Engineer: The target is nitrogen regulatory protein P-II: MIRKRINPKEEKMKLLIVTVVEEFEKEILRLFKEAGIESYSGSDIDGYKNATSTLRTSSWFPSEKGGVESSMFFSFTEDGNIDALFKLIEAFNQNLDTNNPIKAVVVPIERSI

The starting design is a 68-residue minibinder: SEEAKMTPEEIMAMLDAYADRAVEAVIQMFNDGDKEGKKIVMSPAEKQALKKRMLPGMAPAFKKKMSN

Folding the sequences together gives this model.
Amino acid sequence: MIRKRINPKEEKMKLLIVTVVEEFEKEILRLFKEAGIESYSGSDIDGYKNATSTLRTSSWFPSEKGGVESSMFFSFTEDGNIDALFKLIEAFNQNLDTNNPIKAVVVPIERSI
Amino acid sequence: SEEAKMTPEEIMAMLDAYADRAVEAVIQMFNDGDKEGKKIVMSPAEKQALKKRMLPGMAPAFKKKMSN
Repeated sequence: MIRKRINPKEEKMKLLIVTVVEEFEKEILRLFKEAGIESYSGSDIDGYKNATSTLRTSSWFPSEKGGVESSMFFSFTEDGNIDALFKLIEAFNQNLDTNNPIKAVVVPIERSI
Repeated sequence: SEEAKMTPEEIMAMLDAYADRAVEAVIQMFNDGDKEGKKIVMSPAEKQALKKRMLPGMAPAFKKKMSN
């Protein structure tokens, strides 16, 4: 490729959403930096967790409160950064001895023309 | 000069649309992580409440990206 390419699907912004238990908040921020994700923000959630350690989630889920304290992080970023982060998260989760993996989802941004 | 700058109103409308999609994605993320049996189902009102909880976390990241 010898020139810049303008492709409707190239370099699309996507919304990355990550949930993490409070214990791992510092770790996910480190992984963001390693993946090149420098622009993000977060909210606290009273989190949903697996059935063994969560009685009920916060009031914003149909379950009731009593879940593990968690945070949710948001970043509008590109596929390259997301791919790097997913590899780092997978490696982190593989080494966990707990049932509290870092979870992530990507929301594609639909364009209309 | 800065071409294609969005107005504050356009930025907020775009954020609002992304927030609707984000709510659905979060519900699905939690449901995909569990093998059947603890599916989260939300009414329209519950989805709006979740959206309102998520918007303050989304807005700073979104505005920072769109402002540069």

What does the site look like?

Analyst: It is a largely hydrophobic sheet face, including target Leu15, Ile17, Met72, Phe74, Phe76, Val105 and Val107, bordered by loops carrying Met13, Trp60, Phe61 and Ile109. The binder lays two helices across it. Every structure and outcome here is a computed prediction, with nothing measured experimentally.

Engineer: What does Asp34→Glu do, in the loop between the binder's helices?

Analyst: It comes out ahead in the prediction and becomes the working design. Neither side chain holds a steady contact with the target, so the contacts leave the gain unexplained.

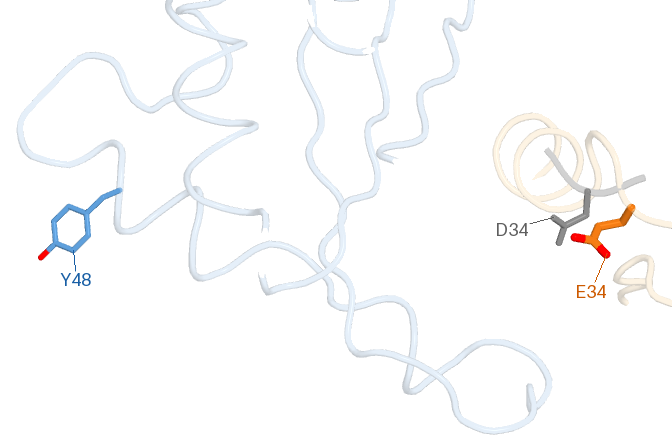
Binder Asp34→Glu near target Tyr48, with the old side chain gray, the new one orange and the target blue. Throughout, dashed lines are the polar contacts of just the one model drawn; the discussion ignores those that don't recur across predictions.

Engineer: And Tyr18→Asp, in the first helix?

Analyst: That is a large predicted loss. Binder Tyr18 rests against target Ile109, whereas the mutant cannot be placed reliably. A short, charged side chain probably suits this hydrophobic patch poorly.

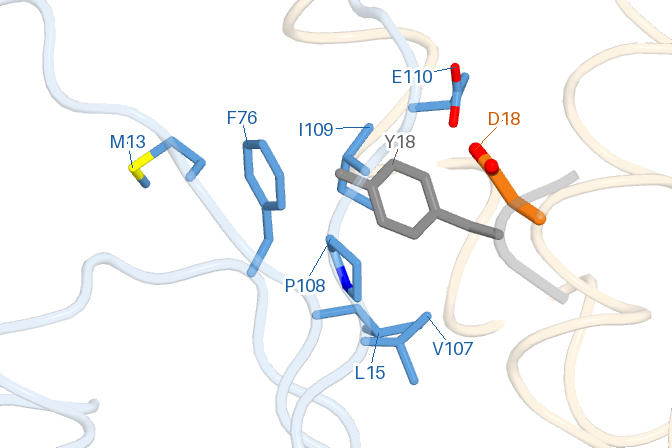
Binder Tyr18→Asp among target Leu15, Phe76, Val107 and Ile109.

Engineer: What about Arg53→Trp, in the second helix?

Analyst: It is expected to hurt badly. Binder Arg53 lies against target Trp60, and with tryptophan no dependable pose emerges. The rigid ring may not fit where a flexible chain does.

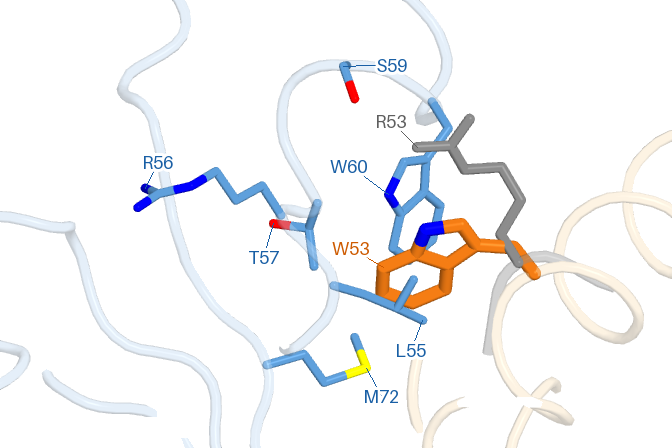
Binder Arg53→Trp overlaid on the earlier pose, near target Thr57, Trp60 and Met72.

Engineer: A turn away, how does Leu50→Asp fare?

Analyst: It falls far behind in the prediction. Binder Leu50 also meets target Trp60, and the mutant's placement is uncertain. A carboxylate is presumably a poor replacement for a nonpolar group against that ring.

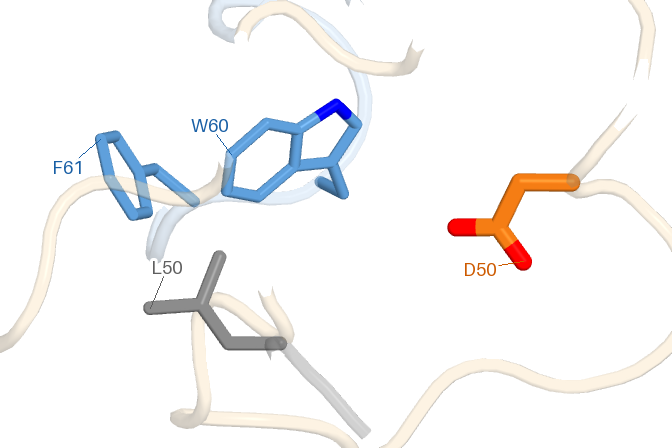
Binder Leu50→Asp overlaid on the earlier pose, beside target Trp60 and Phe61.

Engineer: Further along that helix, Ala61→Trp?

Analyst: It is predicted to destabilize the complex. The tryptophan keeps alanine's contact with target Phe76 and reaches Ile109. However, binder Lys65 leaves target Met13 and Phe76 for a salt bridge with Glu10. Despite new contacts elsewhere, the bulk may disrupt neighboring packing.

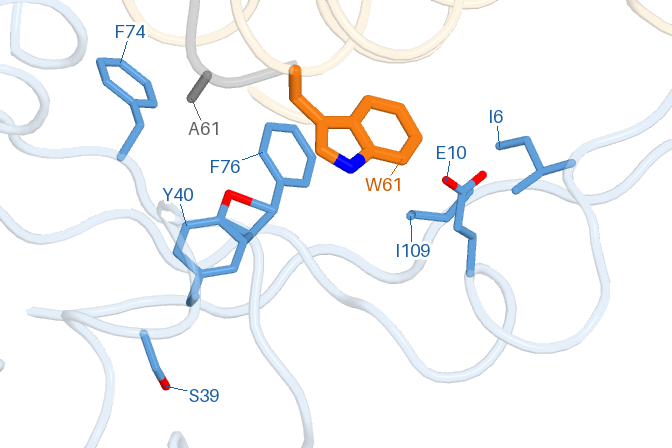
Binder Ala61→Trp near target Phe74, Phe76 and Ile109.

Engineer: What happens with Arg53→Ala?

Analyst: A large predicted loss. The binder shifts, and Ala53 meets target Tyr48 and hydrogen bonds through its backbone to target Ser43. Binder positions 53 and 50 both lose target Trp60, which may be the cost.

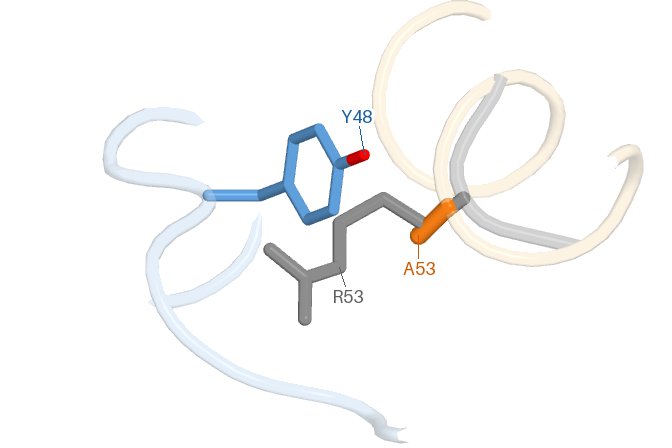
Binder Arg53→Ala near target Tyr48, with the old binder overlaid on the new pose.

Engineer: How about Glu3→Tyr in the N-terminal loop, together with Lys65→Asn in the second helix?

Analyst: The pair is a predicted gain and joins the working design. Binder Tyr3 packs against target Met13, where glutamate had no steady partner. Binder Asn65 gives up lysine's contact with Met13 but stays on target Phe76 and hydrogen bonds to its backbone. The pose moves, bringing binder Leu15, Ile40 and Ala49 onto target Phe76, Phe61 and Trp60, respectively. Neither substitution can be credited alone.

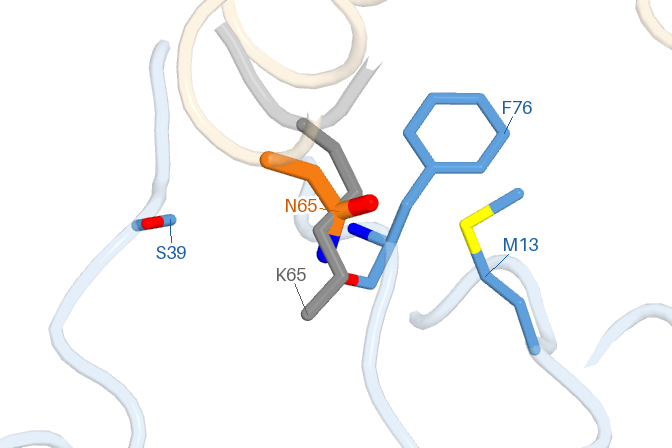
Binder Lys65→Asn near target Met13, Ser39 and Phe76, with the old binder overlaid.

Engineer: What does Tyr18→Leu do?

Analyst: It is expected to help, and it is carried forward. Tyrosine packed only against target Ile109, while leucine, in an adjusted pose, also engages target Leu15, Phe76 and Val107. Binder Ala49 loses target Trp60. A compact, branched hydrophobe seems to settle into the patch more fully.

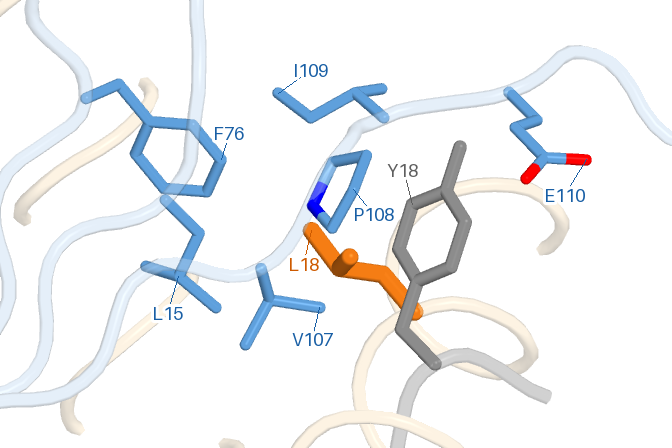
Binder Tyr18→Leu among target Leu15, Phe76, Val107 and Ile109.

Engineer: And Ser1→Asp at the binder's tip, with Leu15→Phe in its first helix?

Analyst: That mutant comes out behind in the prediction. Position 1 has no steady partner either way, and phenylalanine loses leucine's hold on target Phe76. As the binder moves, its Tyr3 and Phe62 leave target Met13. The ring may fit poorly, though the substitutions cannot be separated.

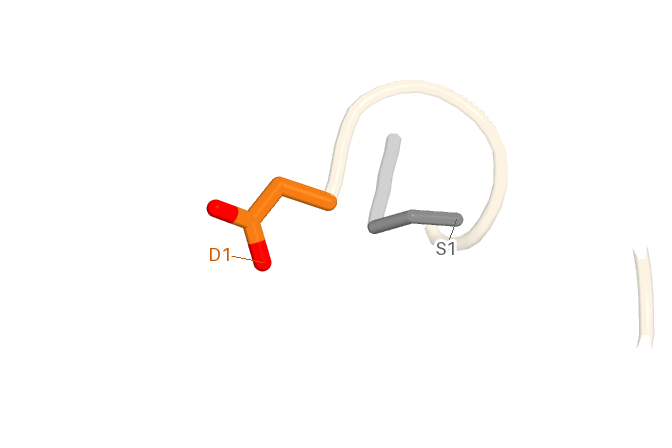
Binder Ser1→Asp with the old binder overlaid and no target residue close enough to draw.

Engineer: What about Ala49→Glu, in the second helix?

Analyst: The prediction is essentially unchanged, so alanine stays. Glutamate adds a hydrogen bond to target Tyr48 and packing against Trp60, where alanine had nothing steady. The cost of partly burying a charge may offset them.

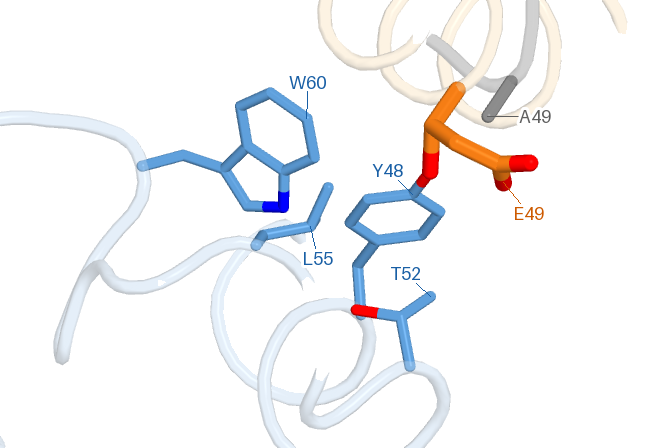
Binder Ala49→Glu near target Tyr48 and Trp60.

Engineer: And Ala22→Ile, in the first helix?

Analyst: It is predicted to destabilize the complex severely. Alanine just grazes target Leu15, Ile17 and Val107. Isoleucine presses on that leucine, the pose changes, and binder Leu18 loses target Leu15 and Phe76. The larger side chain probably props the helix away from the sheet.

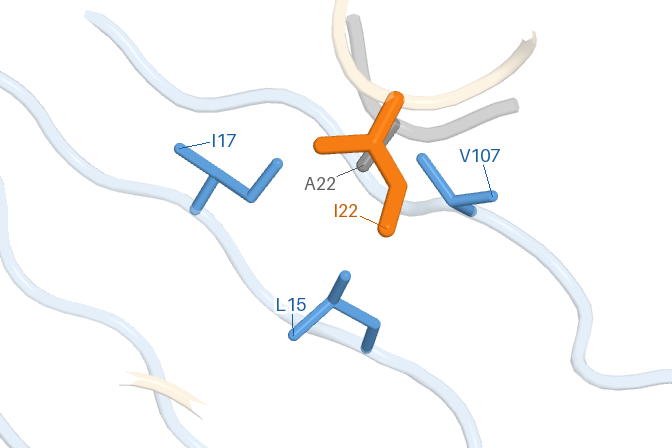
Binder Ala22→Ile facing target Leu15, Ile17 and Val107.

Engineer: How do binder Leu15→Asp and Ala22→Thr fare together?

Analyst: They come out far behind in the prediction. Threonine packs against target Leu15 and Ile17, but the binder shifts and its positions 15, 18 and 61 all lose target Phe76. Crowding at 22, the charge at 15, or both could be responsible.

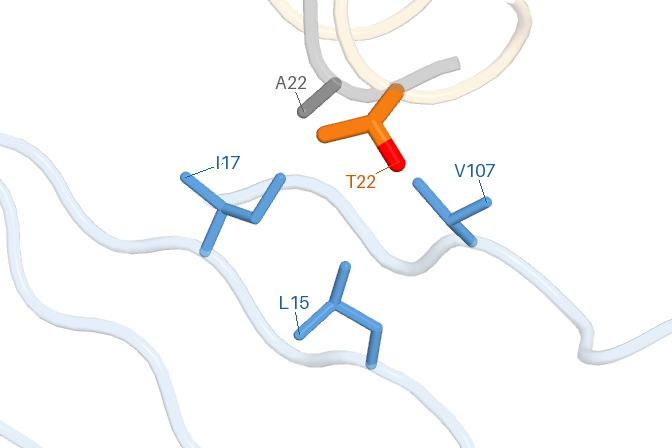
Binder Ala22→Thr facing target Leu15, Ile17 and Val107, with the old binder overlaid.

Engineer: What about Ser1→Thr, with Met14→Tyr in the first helix?

Analyst: Together they are expected to hurt. Position 1 stays free, and tyrosine, like methionine, only brushes target Ile109. Binder Leu15, Leu18 and Phe62 lose target Phe76, Val107 and Met13, respectively, suggesting an indirect effect of either or both substitutions.

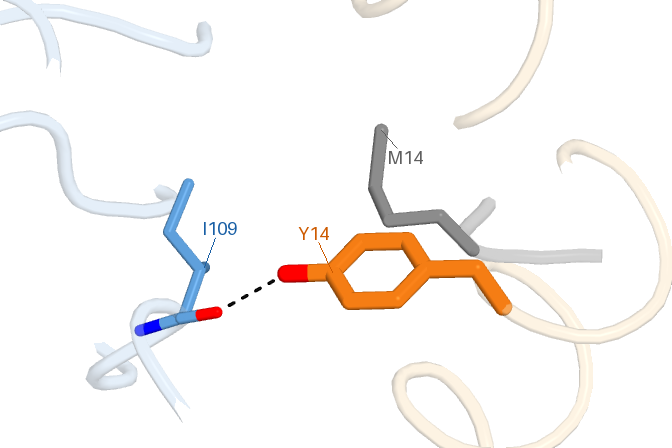
Binder Met14→Tyr beside target Ile109.

Engineer: And Arg53→Asn?

Analyst: It comes out level in the prediction and is not kept. In this working design, arginine only skims target Ser43 and Tyr48. Asparagine packs against Tyr48 and bonds through its backbone to Ser43, as alanine did, so those contacts don't explain the different outcomes. Arginine may matter less now that it no longer rests on target Trp60.

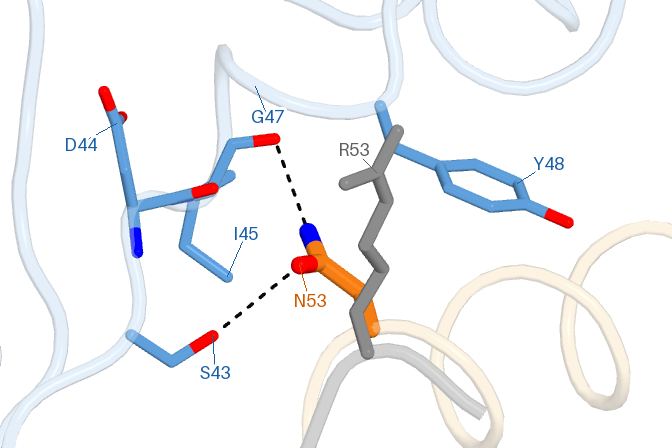
Binder Arg53→Asn near target Ser43 and Tyr48.

Engineer: What does Leu50→Val do?

Analyst: It makes little predicted difference, and leucine stays. Light contact with target Phe61 gives way to light contact with Trp60. This now marginal position seems to tolerate a smaller nonpolar group.

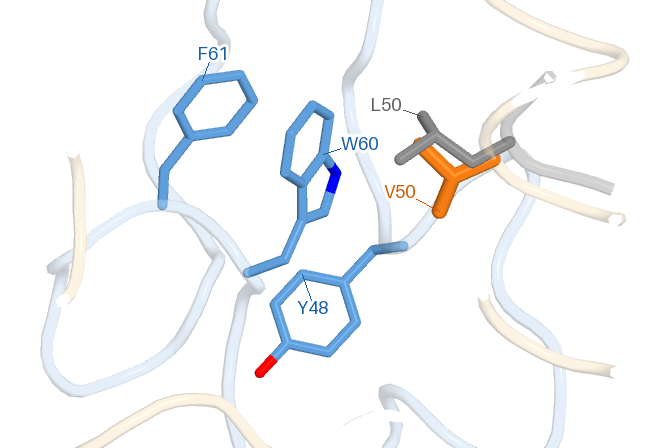
Binder Leu50→Val near target Tyr48, Trp60 and Phe61.

Engineer: And Glu2→Lys, in the N-terminal loop?

Analyst: It is predicted to be about neutral, so glutamate remains. Glutamate grazes target Glu11, while lysine hydrogen bonds to target Glu10. That bond uses lysine's backbone, which may be why the charge reversal matters little.

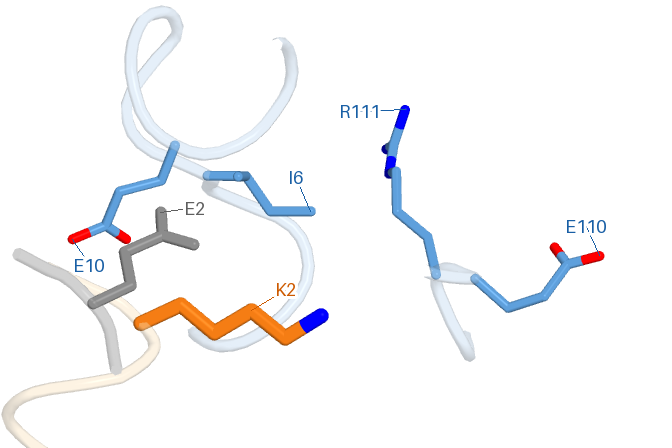
Binder Glu2→Lys near target Glu10 and Glu110, with the old binder overlaid.

Engineer: How about Glu46→Phe with Leu50→Ile, both in the second helix?

Analyst: That is a predicted loss. Phenylalanine brushes target Trp60, where glutamate had no steady contact, and isoleucine packs against that ring instead of skimming Phe61. But the binder moves, and its Leu15 and Phe62 lose target Phe76 and Met13, respectively. The pair seems to trade away more useful packing than it adds.

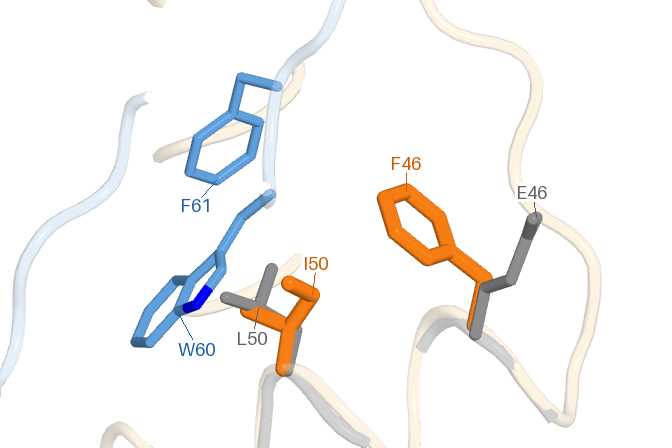
Binder Glu46→Phe and Leu50→Ile beside target Trp60 and Phe61, with the old binder overlaid.

Engineer: Which design is best overall?

Analyst: The one carrying Glu3→Tyr, Tyr18→Leu, Asp34→Glu and Lys65→Asn. It comes out far ahead of the start in the prediction, with a confidently modelled interface: SEYAKMTPEEIMAMLDALADRAVEAVIQMFNDGEKEGKKIVMSPAEKQALKKRMLPGMAPAFKKNMSN

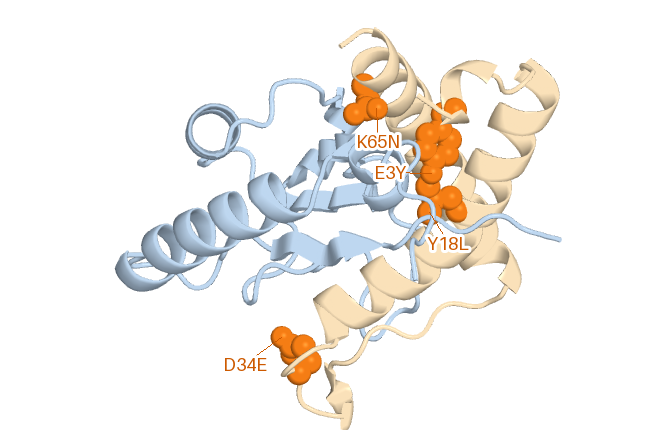
The final complex, with the target pale blue, the binder pale orange and side chains that differ from the start as orange spheres.

Engineer: So what does this target want from a binder?

Analyst: The predictions favor close hydrophobic packing across the sheet. On the binder's first helix, Leu15 and Leu18 cover target Phe76, with Leu18 also reaching Val107 and Ile109. Binder Ala25, Val26, Met29 and Phe30 cover the area around target Ile17, Thr19 and Val105, while binder Ile40 and Met42 hold target Phe61. On the second helix, Met54, Met58, Ala61 and Phe62 line target Met72, Phe74 and Phe76.

At the rim, binder Tyr3 rests on target Met13 and Ile109. Binder Arg21, Lys64 and Asn65 hydrogen bond to the target backbone, and the backbone of binder Gly57 bonds to target Ser41.

The predictions also favor keeping binder positions 22 and 61 small, with leucine at 18 and probably at 15. They disfavor aspartate at 18 or 50, and tryptophan or alanine at 53, at least while that position rests on target Trp60. Added contacts near Trp60 bring no predicted gain when they come with lost packing around target Phe76 and Met13.